Changes to a nanobody directed at a bacterial oxalate-binding protein

The starting design was a 118-residue nanobody (VHH) for which no reliable position could be found on its target, a bacterial oxalate-binding protein. All structures and binding outcomes described here were computed, and none was measured in the laboratory.

Target sequence: MKEGTGMVVRSSEITPERISNMRGGKGEVEMAHLLSKEAMHNKARLFARMKLPPGSSVGLHKHEGEFEIYYILLGEGVFHDNGKDVPIKAGDVCFTDSGESHSIENTGNTDLEFLAVIILL

Starting nanobody: QVQLQESGGGLVQAGGSLRLSCAGSGRQDDPDDDAWFRQAPGKEREFVSSIMWSGKFQVYRDSVKGRFTIARDNAANAVYLQMNSLKPEDTAVYYCAALDDDPASVYWGQGTQVTVSS

Modelled complex:
Amino acid sequence: MKEGTGMVVRSSEITPERISNMRGGKGEVEMAHLLSKEAMHNKARLFARMKLPPGSSVGLHKHEGEFEIYYILLGEGVFHDNGKDVPIKAGDVCFTDSGESHSIENTGNTDLEFLAVIILL
Amino acid sequence: QVQLQESGGGLVQAGGSLRLSCAGSGRQDDPDDDAWFRQAPGKEREFVSSIMWSGKFQVYRDSVKGRFTIARDNAANAVYLQMNSLKPEDTAVYYCAALDDDPASVYWGQGTQVTVSS
Repeated sequence: MKEGTGMVVRSSEITPERISNMRGGKGEVEMAHLLSKEAMHNKARLFARMKLPPGSSVGLHKHEGEFEIYYILLGEGVFHDNGKDVPIKAGDVCFTDSGESHSIENTGNTDLEFLAVIILL
Repeated sequence: QVQLQESGGGLVQAGGSLRLSCAGSGRQDDPDDDAWFRQAPGKEREFVSSIMWSGKFQVYRDSVKGRFTIARDNAANAVYLQMNSLKPEDTAVYYCAALDDDPASVYWGQGTQVTVSS
């Protein structure tokens, strides 16, 4: 990566991973890493595009020493926020702070897609 | 590299108890959460319970809450699932898993059969 110069990471160079039962969730999800932790100067450890087919989920888990943001791009579902289920749709932002737990499930009939960012404290 | 081996399965009458063990869970360099999953014949693998790497946060499938307890023993490098008040519906192959947070991979054991007779 060139110092002080921005770059474009081409979509054709990004390879999604398929992950079964992510964080104890249902089904198989896709995670496409958009930038490495090194490229983000070790300030964030995740910047990824997530794709959850209908009925799949990322299971309930807790964050410590970091916080996580989902920005919903497509579809709809349910975000579990510290014991409360909240409907979410495209355009919504989900925030989970350090010390909190969350999960997300695609309860719709089309793919649920979102950006996920984990920022280190 | 994580290698996982389950033990403690077997045949038990309804209402009985079993304790499953999973040796070699987790990575020494990075903390991993650990989990138990199960799969009954003709069904998809389903989540049973998980425990945070610190041991301070546990998650249970609703149908096992109050009956199953997940525990971690860092000195033994092991994770346990205490299963009480077993029901025929709990019959399945039980798998332990290490939930690697980077790159969010799952490492699976080979499974141990639990059979609960009525």

Residues were numbered sequentially along each chain, without an antibody numbering scheme. Each round was built on and compared with the current lead, the best design up to that point.

Round 1 introduced p.Met52Phe in CDR2, where the methionine had no assignable contacts. Predicted binding was reduced, and the change was dropped. The aromatic variant also lacked a settled position, leaving the loss unexplained.

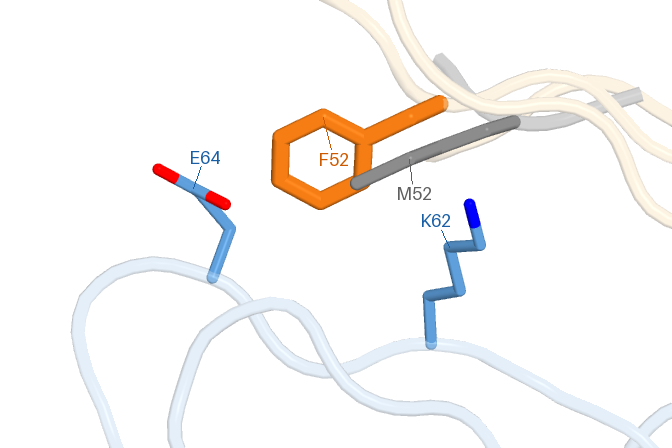
The binder's p.Met52Phe change beside target Lys62 and Glu64, with the old side chain gray, the new one orange and target residues blue. Only one of the repeated predictions is pictured each time, with dashes for its possible hydrogen bonds; the text follows the consensus of the predictions, so the two can differ.

Round 2 applied p.Asp33Ala, removing a CDR1 carboxylate whose partners were unknown. This was predicted to weaken binding, so Asp33 stayed. The acidic group may have been useful, although neither complex was defined well enough to show how.

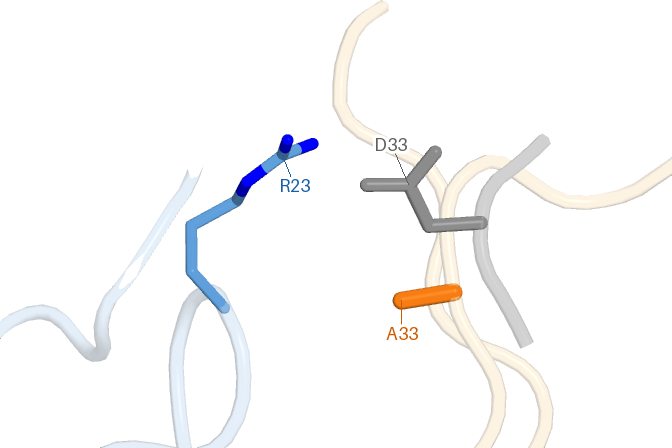
The p.Asp33Ala change with target Arg23.

In round 3, p.Pro103Ser replaced a CDR3 proline that had no established contacts. Predicted binding was essentially unchanged. Removing the rigid ring did not settle the nanobody, and the starting design remained the current lead.

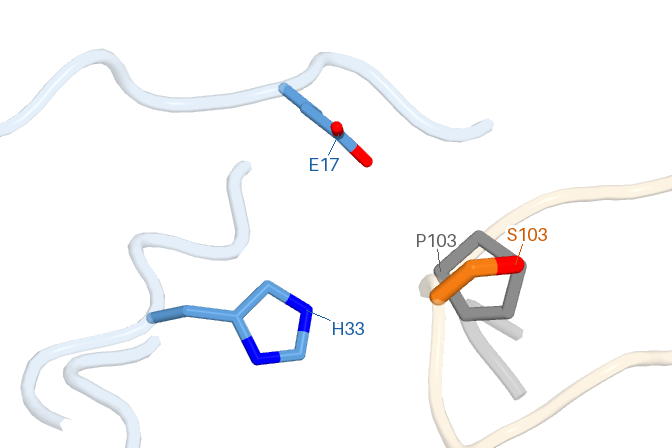
The p.Pro103Ser change with target Glu17 and His33.

Round 4 made p.Asp101Asn in CDR3, again at a residue without known partners. Predicted binding improved, and the variant became the current lead. The nanobody now took a defined position, with Asn101 forming a hydrogen bond to target Arg23 and a backbone hydrogen bond to target Arg45. An amide can donate as well as accept hydrogen bonds, which may have suited this site better than a negative charge, despite the nearby arginines.

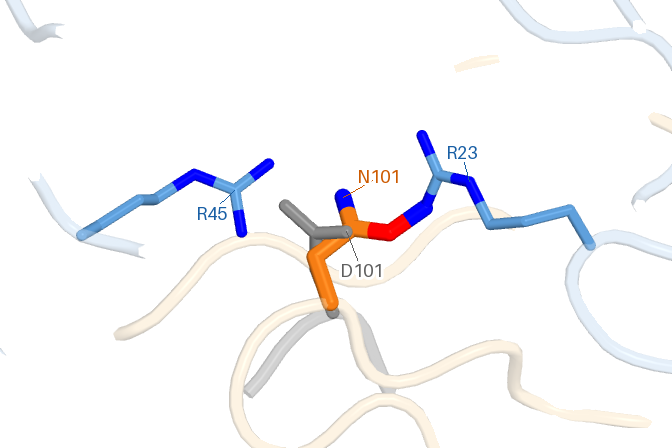
The p.Asp101Asn change with target Arg23 and Arg45.

Round 5 combined p.Leu99Phe + p.Ser105Lys in CDR3. Leu99 had rested against target Arg23, while Ser105 had grazed target Ile19. The pair was predicted to strengthen binding and was kept. Phe99 still lay against Arg23, Lys105 had no consistent partner, and binder Asp32 gained a salt bridge to Arg23. An aromatic ring can pair favorably with arginine's flat, charged group, but neither change was tested alone.

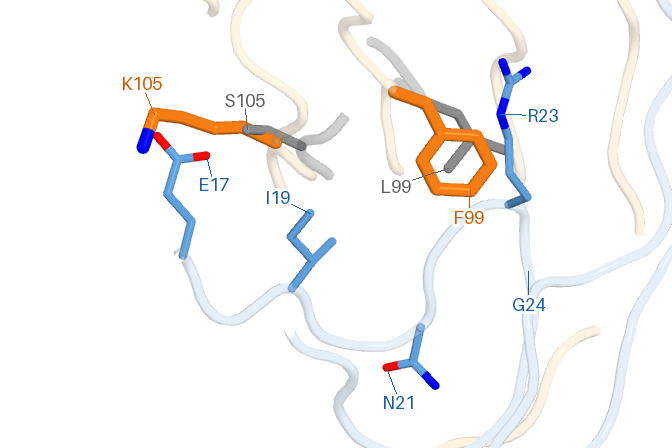
The p.Leu99Phe + p.Ser105Lys changes with target Glu17, Ile19, Asn21, Arg23 and Gly24.

Round 6 tested p.Val106Thr at a CDR3 valine that had brushed target Ile19 and Ser20. Improved predicted binding made this the current lead. Thr106 held no persistent contact at this stage, so a benefit from placing a hydroxyl at a polar edge could only be conjectured.

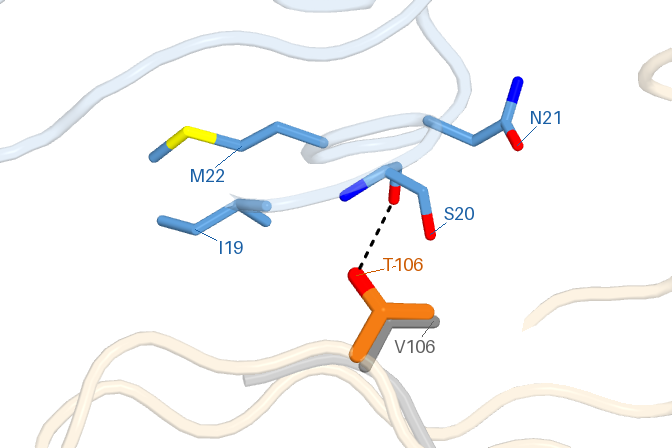
The p.Val106Thr change with target Ile19, Ser20, Asn21 and Met22.

Round 7 brought p.Asp32Ser + p.Ser54Met. Asp32 in CDR1 had formed the salt bridge to target Arg23, and Ser54 in CDR2 had lightly touched target Glu64. Predicted binding was greatly reduced, and both changes were discarded. The nanobody lost its defined position, possibly through the missing charge, the added bulk or both.

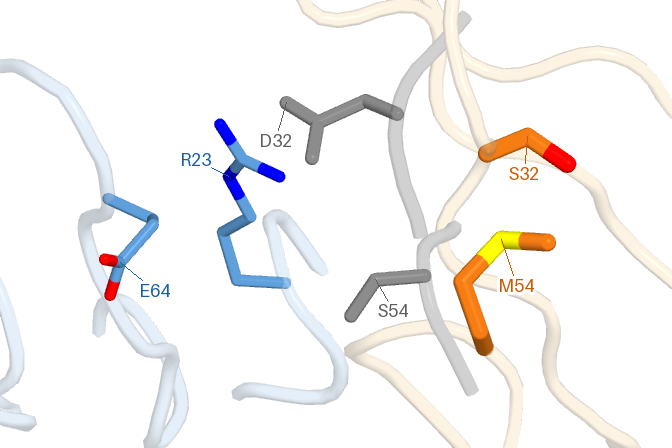
The p.Asp32Ser + p.Ser54Met changes with target Arg23 and Glu64.

In round 8, p.Val59Tyr enlarged a CDR2 side chain that had nestled against target Leu60. It was predicted to weaken binding sharply and was not kept. No dependable arrangement remained, suggesting that a site suited to compact valine could not accommodate a phenolic ring.

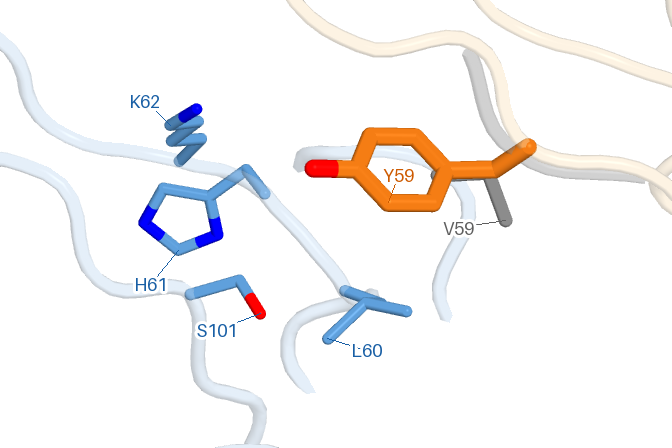
The p.Val59Tyr variant laid onto the earlier design's pose, with target Leu60, His61, Lys62 and Ser101.

Round 9 paired p.Phe57Trp + p.Asn101Gly. Phe57 in CDR2 had lain across target Leu60, His61, Lys62 and Ser101, while the binder's Asn101 by then leaned on target Arg45. A large reduction in predicted binding ruled out the pair. The variant could not be placed reliably; the larger indole may have fitted poorly, or glycine may have loosened CDR3.

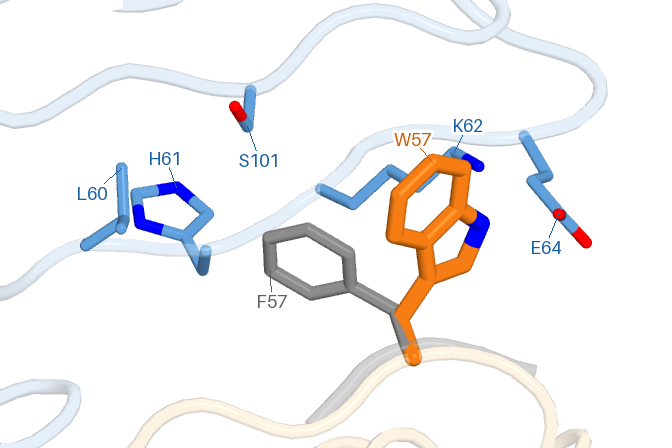
The p.Phe57Trp change laid onto the earlier design's pose, with target Leu60, His61, Lys62, Glu64 and Ser101.

Round 10 introduced p.Gly55Tyr at a CDR2 position with no regular target contact. Predicted binding was strongly reduced, and glycine stayed. The complex became ill defined. Glycine may have allowed a favorable loop shape, but the contacts offered no explanation.

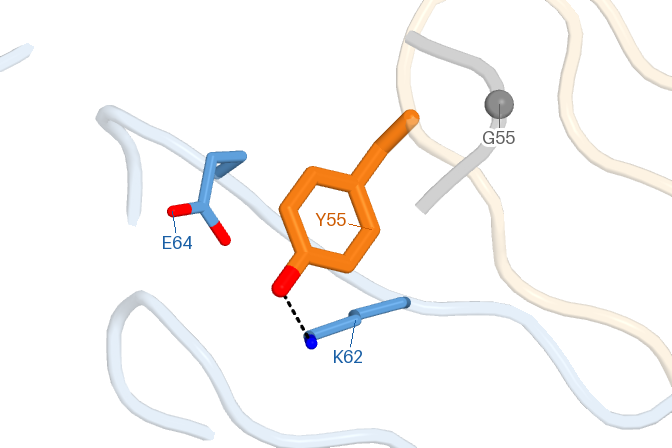
The p.Gly55Tyr change with target Lys62 and Glu64.

Round 11 made p.Met52Trp + p.Val59Trp, where Met52 had packed against target Lys62 and Glu64, and Val59 against target Leu60. The combination was predicted to weaken binding greatly and was set aside. With no reliable complex to inspect, crowding was a plausible inference, consistent with the earlier aromatic changes at both positions.

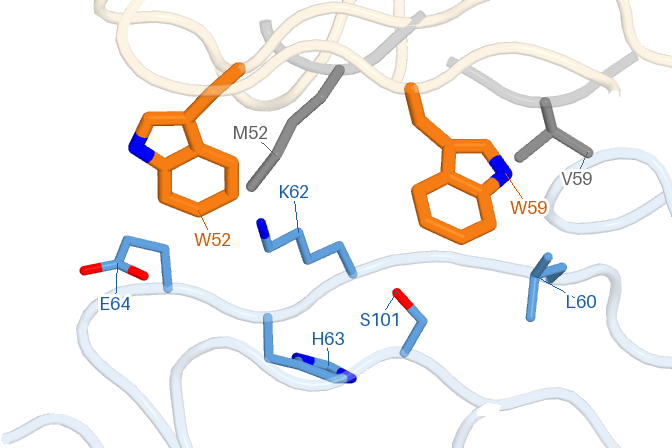
The p.Met52Trp + p.Val59Trp changes with target Leu60, Lys62, His63, Glu64 and Ser101.

Round 12 tested p.Phe57Ile + p.Phe99Leu, replacing the ring on the target's Leu60 to Lys62 stretch and Ser101, and the ring on its Arg23. Predicted binding was much reduced, so both phenylalanines were retained. The nanobody no longer sat in a definite place. Leu99 had permitted a defined complex in round 4, which cast suspicion on Ile57, although losing either flat surface could have contributed.

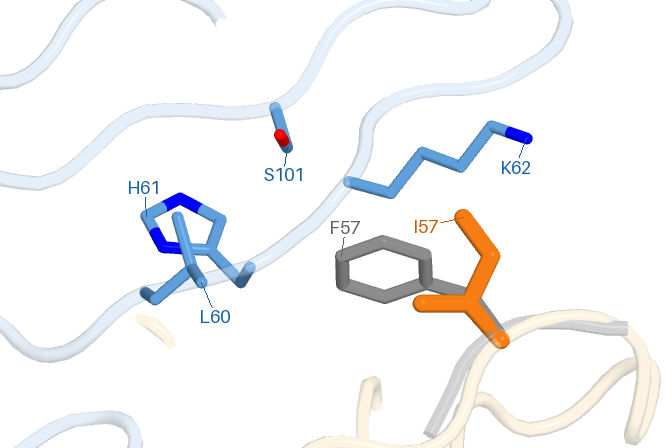
The p.Phe57Ile change laid onto the earlier design's pose, with target Leu60, His61, Lys62 and Ser101.

Round 13 joined p.Ser50Val + p.Val59Ile in CDR2. Ser50 had no lasting target contact, whereas Val59 had met target Leu60. Predicted binding was severely reduced, and the current lead stood. The variant's placement was uncertain. Even modest added bulk may have disturbed this region, though the effects of the two changes could not be separated.

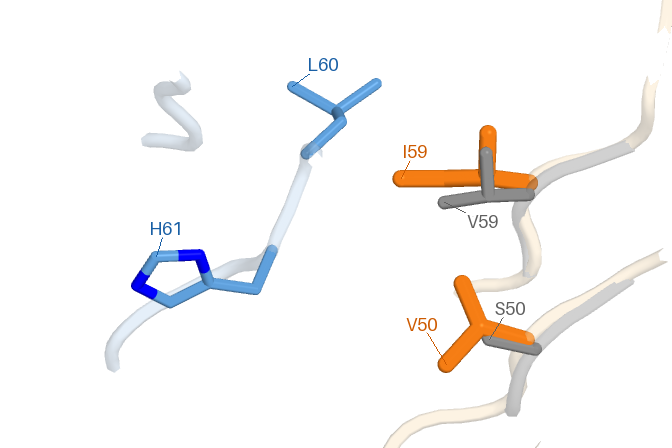
The p.Ser50Val + p.Val59Ile variant laid onto the earlier design's pose, with target Leu60 and His61.

Round 14 combined p.Gln58Thr + p.Pro103Thr + p.Ala104Tyr. Gln58 in CDR2 and Pro103 had no stable partners, while Ala104 in CDR3 had skimmed target Glu17, Ile19, Met31 and His33. Predicted binding improved, and all three were carried forward. Tyr104 packed against target Met22, Met31, His33, Arg45 and Leu46 and hydrogen bonded to Arg45. Thr103 just reached target Ile19, and Thr58 remained unengaged. Binder Phe99 gained contact with target Gly24, while the Asp32 salt bridge and the packing of Asn101 on Arg45 were lost. Tyrosine plausibly filled a partly hydrophobic site that alanine had left open, but its share of the gain was not isolated.

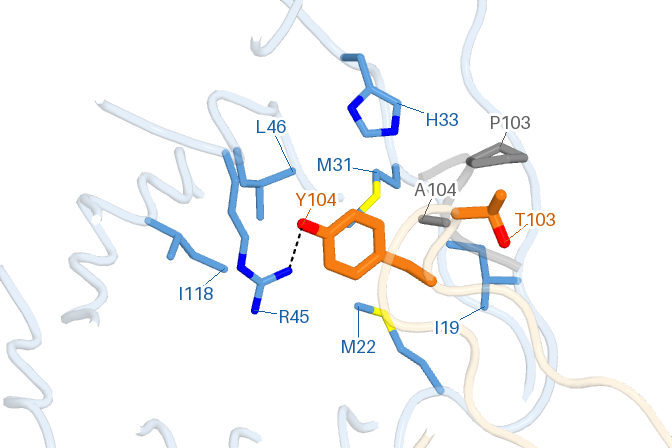
The p.Pro103Thr + p.Ala104Tyr changes with target residues including Ile19, Met22, Met31, His33, Arg45 and Leu46.

Round 15 applied p.Met52Ile + p.Ser54Arg + p.Gly55Tyr. Met52 had rested on target Lys62 and Glu64, Ser54 had grazed Glu64, and Gly55 had no steady partner. The set was predicted to weaken binding greatly and was rejected. Tyr55 now lay on Lys62 and Glu64, Ile52 only brushed target His61 and Lys62, and Arg54 found no lasting contact. Tyrosine may have displaced residue 52 or strained the loop.

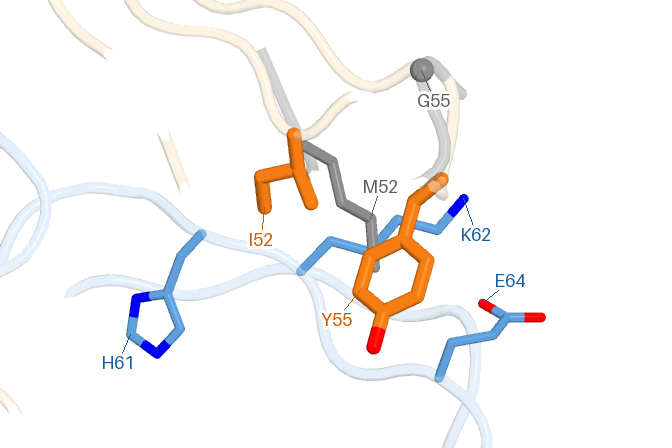
The p.Met52Ile + p.Gly55Tyr changes with target His61, Lys62 and Glu64.

In round 16, p.Asp100Ser replaced a CDR3 aspartate that had no consistent target contact. The change was predicted to strengthen binding and entered the current lead. Ser100 made only glancing contact with target Arg23, so the gain perhaps came from removing an unpartnered charge from the loop.

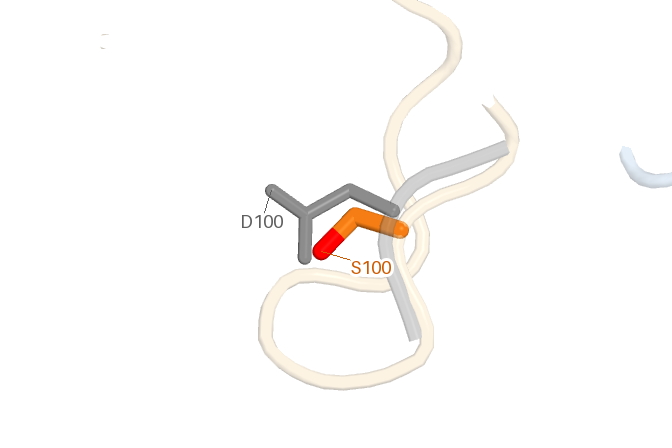
The p.Asp100Ser change, with no target residue close enough to be drawn.

Round 17 tested p.Met52Ile alone, at the methionine lying against target Lys62 and Glu64. Predicted binding was reduced, and Met52 was kept. Isoleucine touched the same residues, so lost partners did not explain the result. Flexible, unbranched methionine may have followed those long side chains more closely than branched or aromatic replacements could.

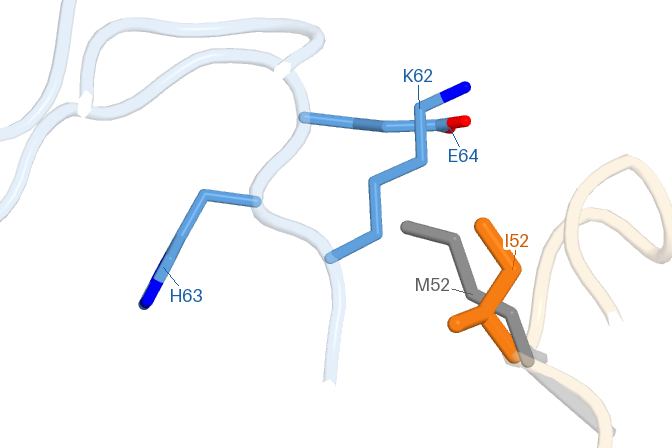
The p.Met52Ile change with target Lys62, His63 and Glu64.

The best design was that of round 16, carrying p.Gln58Thr + p.Leu99Phe + p.Asp100Ser + p.Asp101Asn + p.Pro103Thr + p.Ala104Tyr + p.Ser105Lys + p.Val106Thr. Its predicted binding was greatly improved over the start, and its interface was modelled with confidence.

Final nanobody: QVQLQESGGGLVQAGGSLRLSCAGSGRQDDPDDDAWFRQAPGKEREFVSSIMWSGKFTVYRDSVKGRFTIARDNAANAVYLQMNSLKPEDTAVYYCAAFSNDTYKTYWGQGTQVTVSS

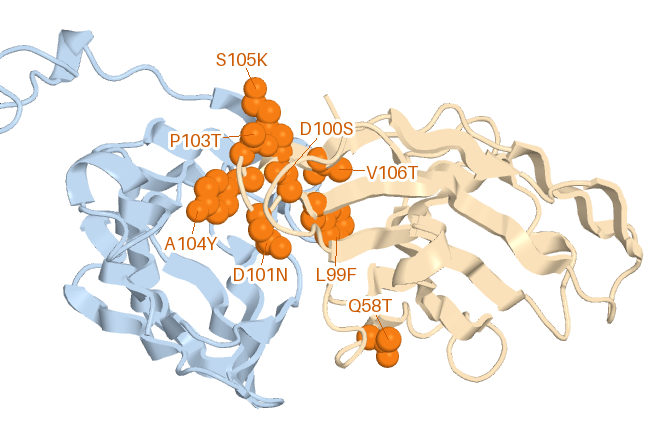
The whole final complex, with the target pale blue, the binder pale orange and side chains that differ from the start as orange spheres.

The predictions favored a binder that surrounded target Arg23 with a salt bridge from Asp33, an aromatic face from Phe99 and a hydrogen bond from neutral Asn101. Nearby, they favored Tyr104, which covered target Met31, His33 and Leu46 and hydrogen bonded to Arg45. Small polar residues suited binder positions 100 and 106, with Thr106 ultimately hydrogen bonding to the backbone of target Ser20 and Asn21. The framework aromatics Phe37, Phe47 and Trp108, which were never varied, together covered target Asn21 and Gly24.

Along the target's Leu60 to Glu64 stretch, the predictions favored the original CDR2 residues: flexible Met52, aromatic Phe57 and compact Val59, with glycine at position 55. They argued against removing the acid at position 33, branching at position 52, giving up the rings at positions 57 and 99 together, and adding bulk to CDR2, since every variant that did so was predicted to bind more weakly.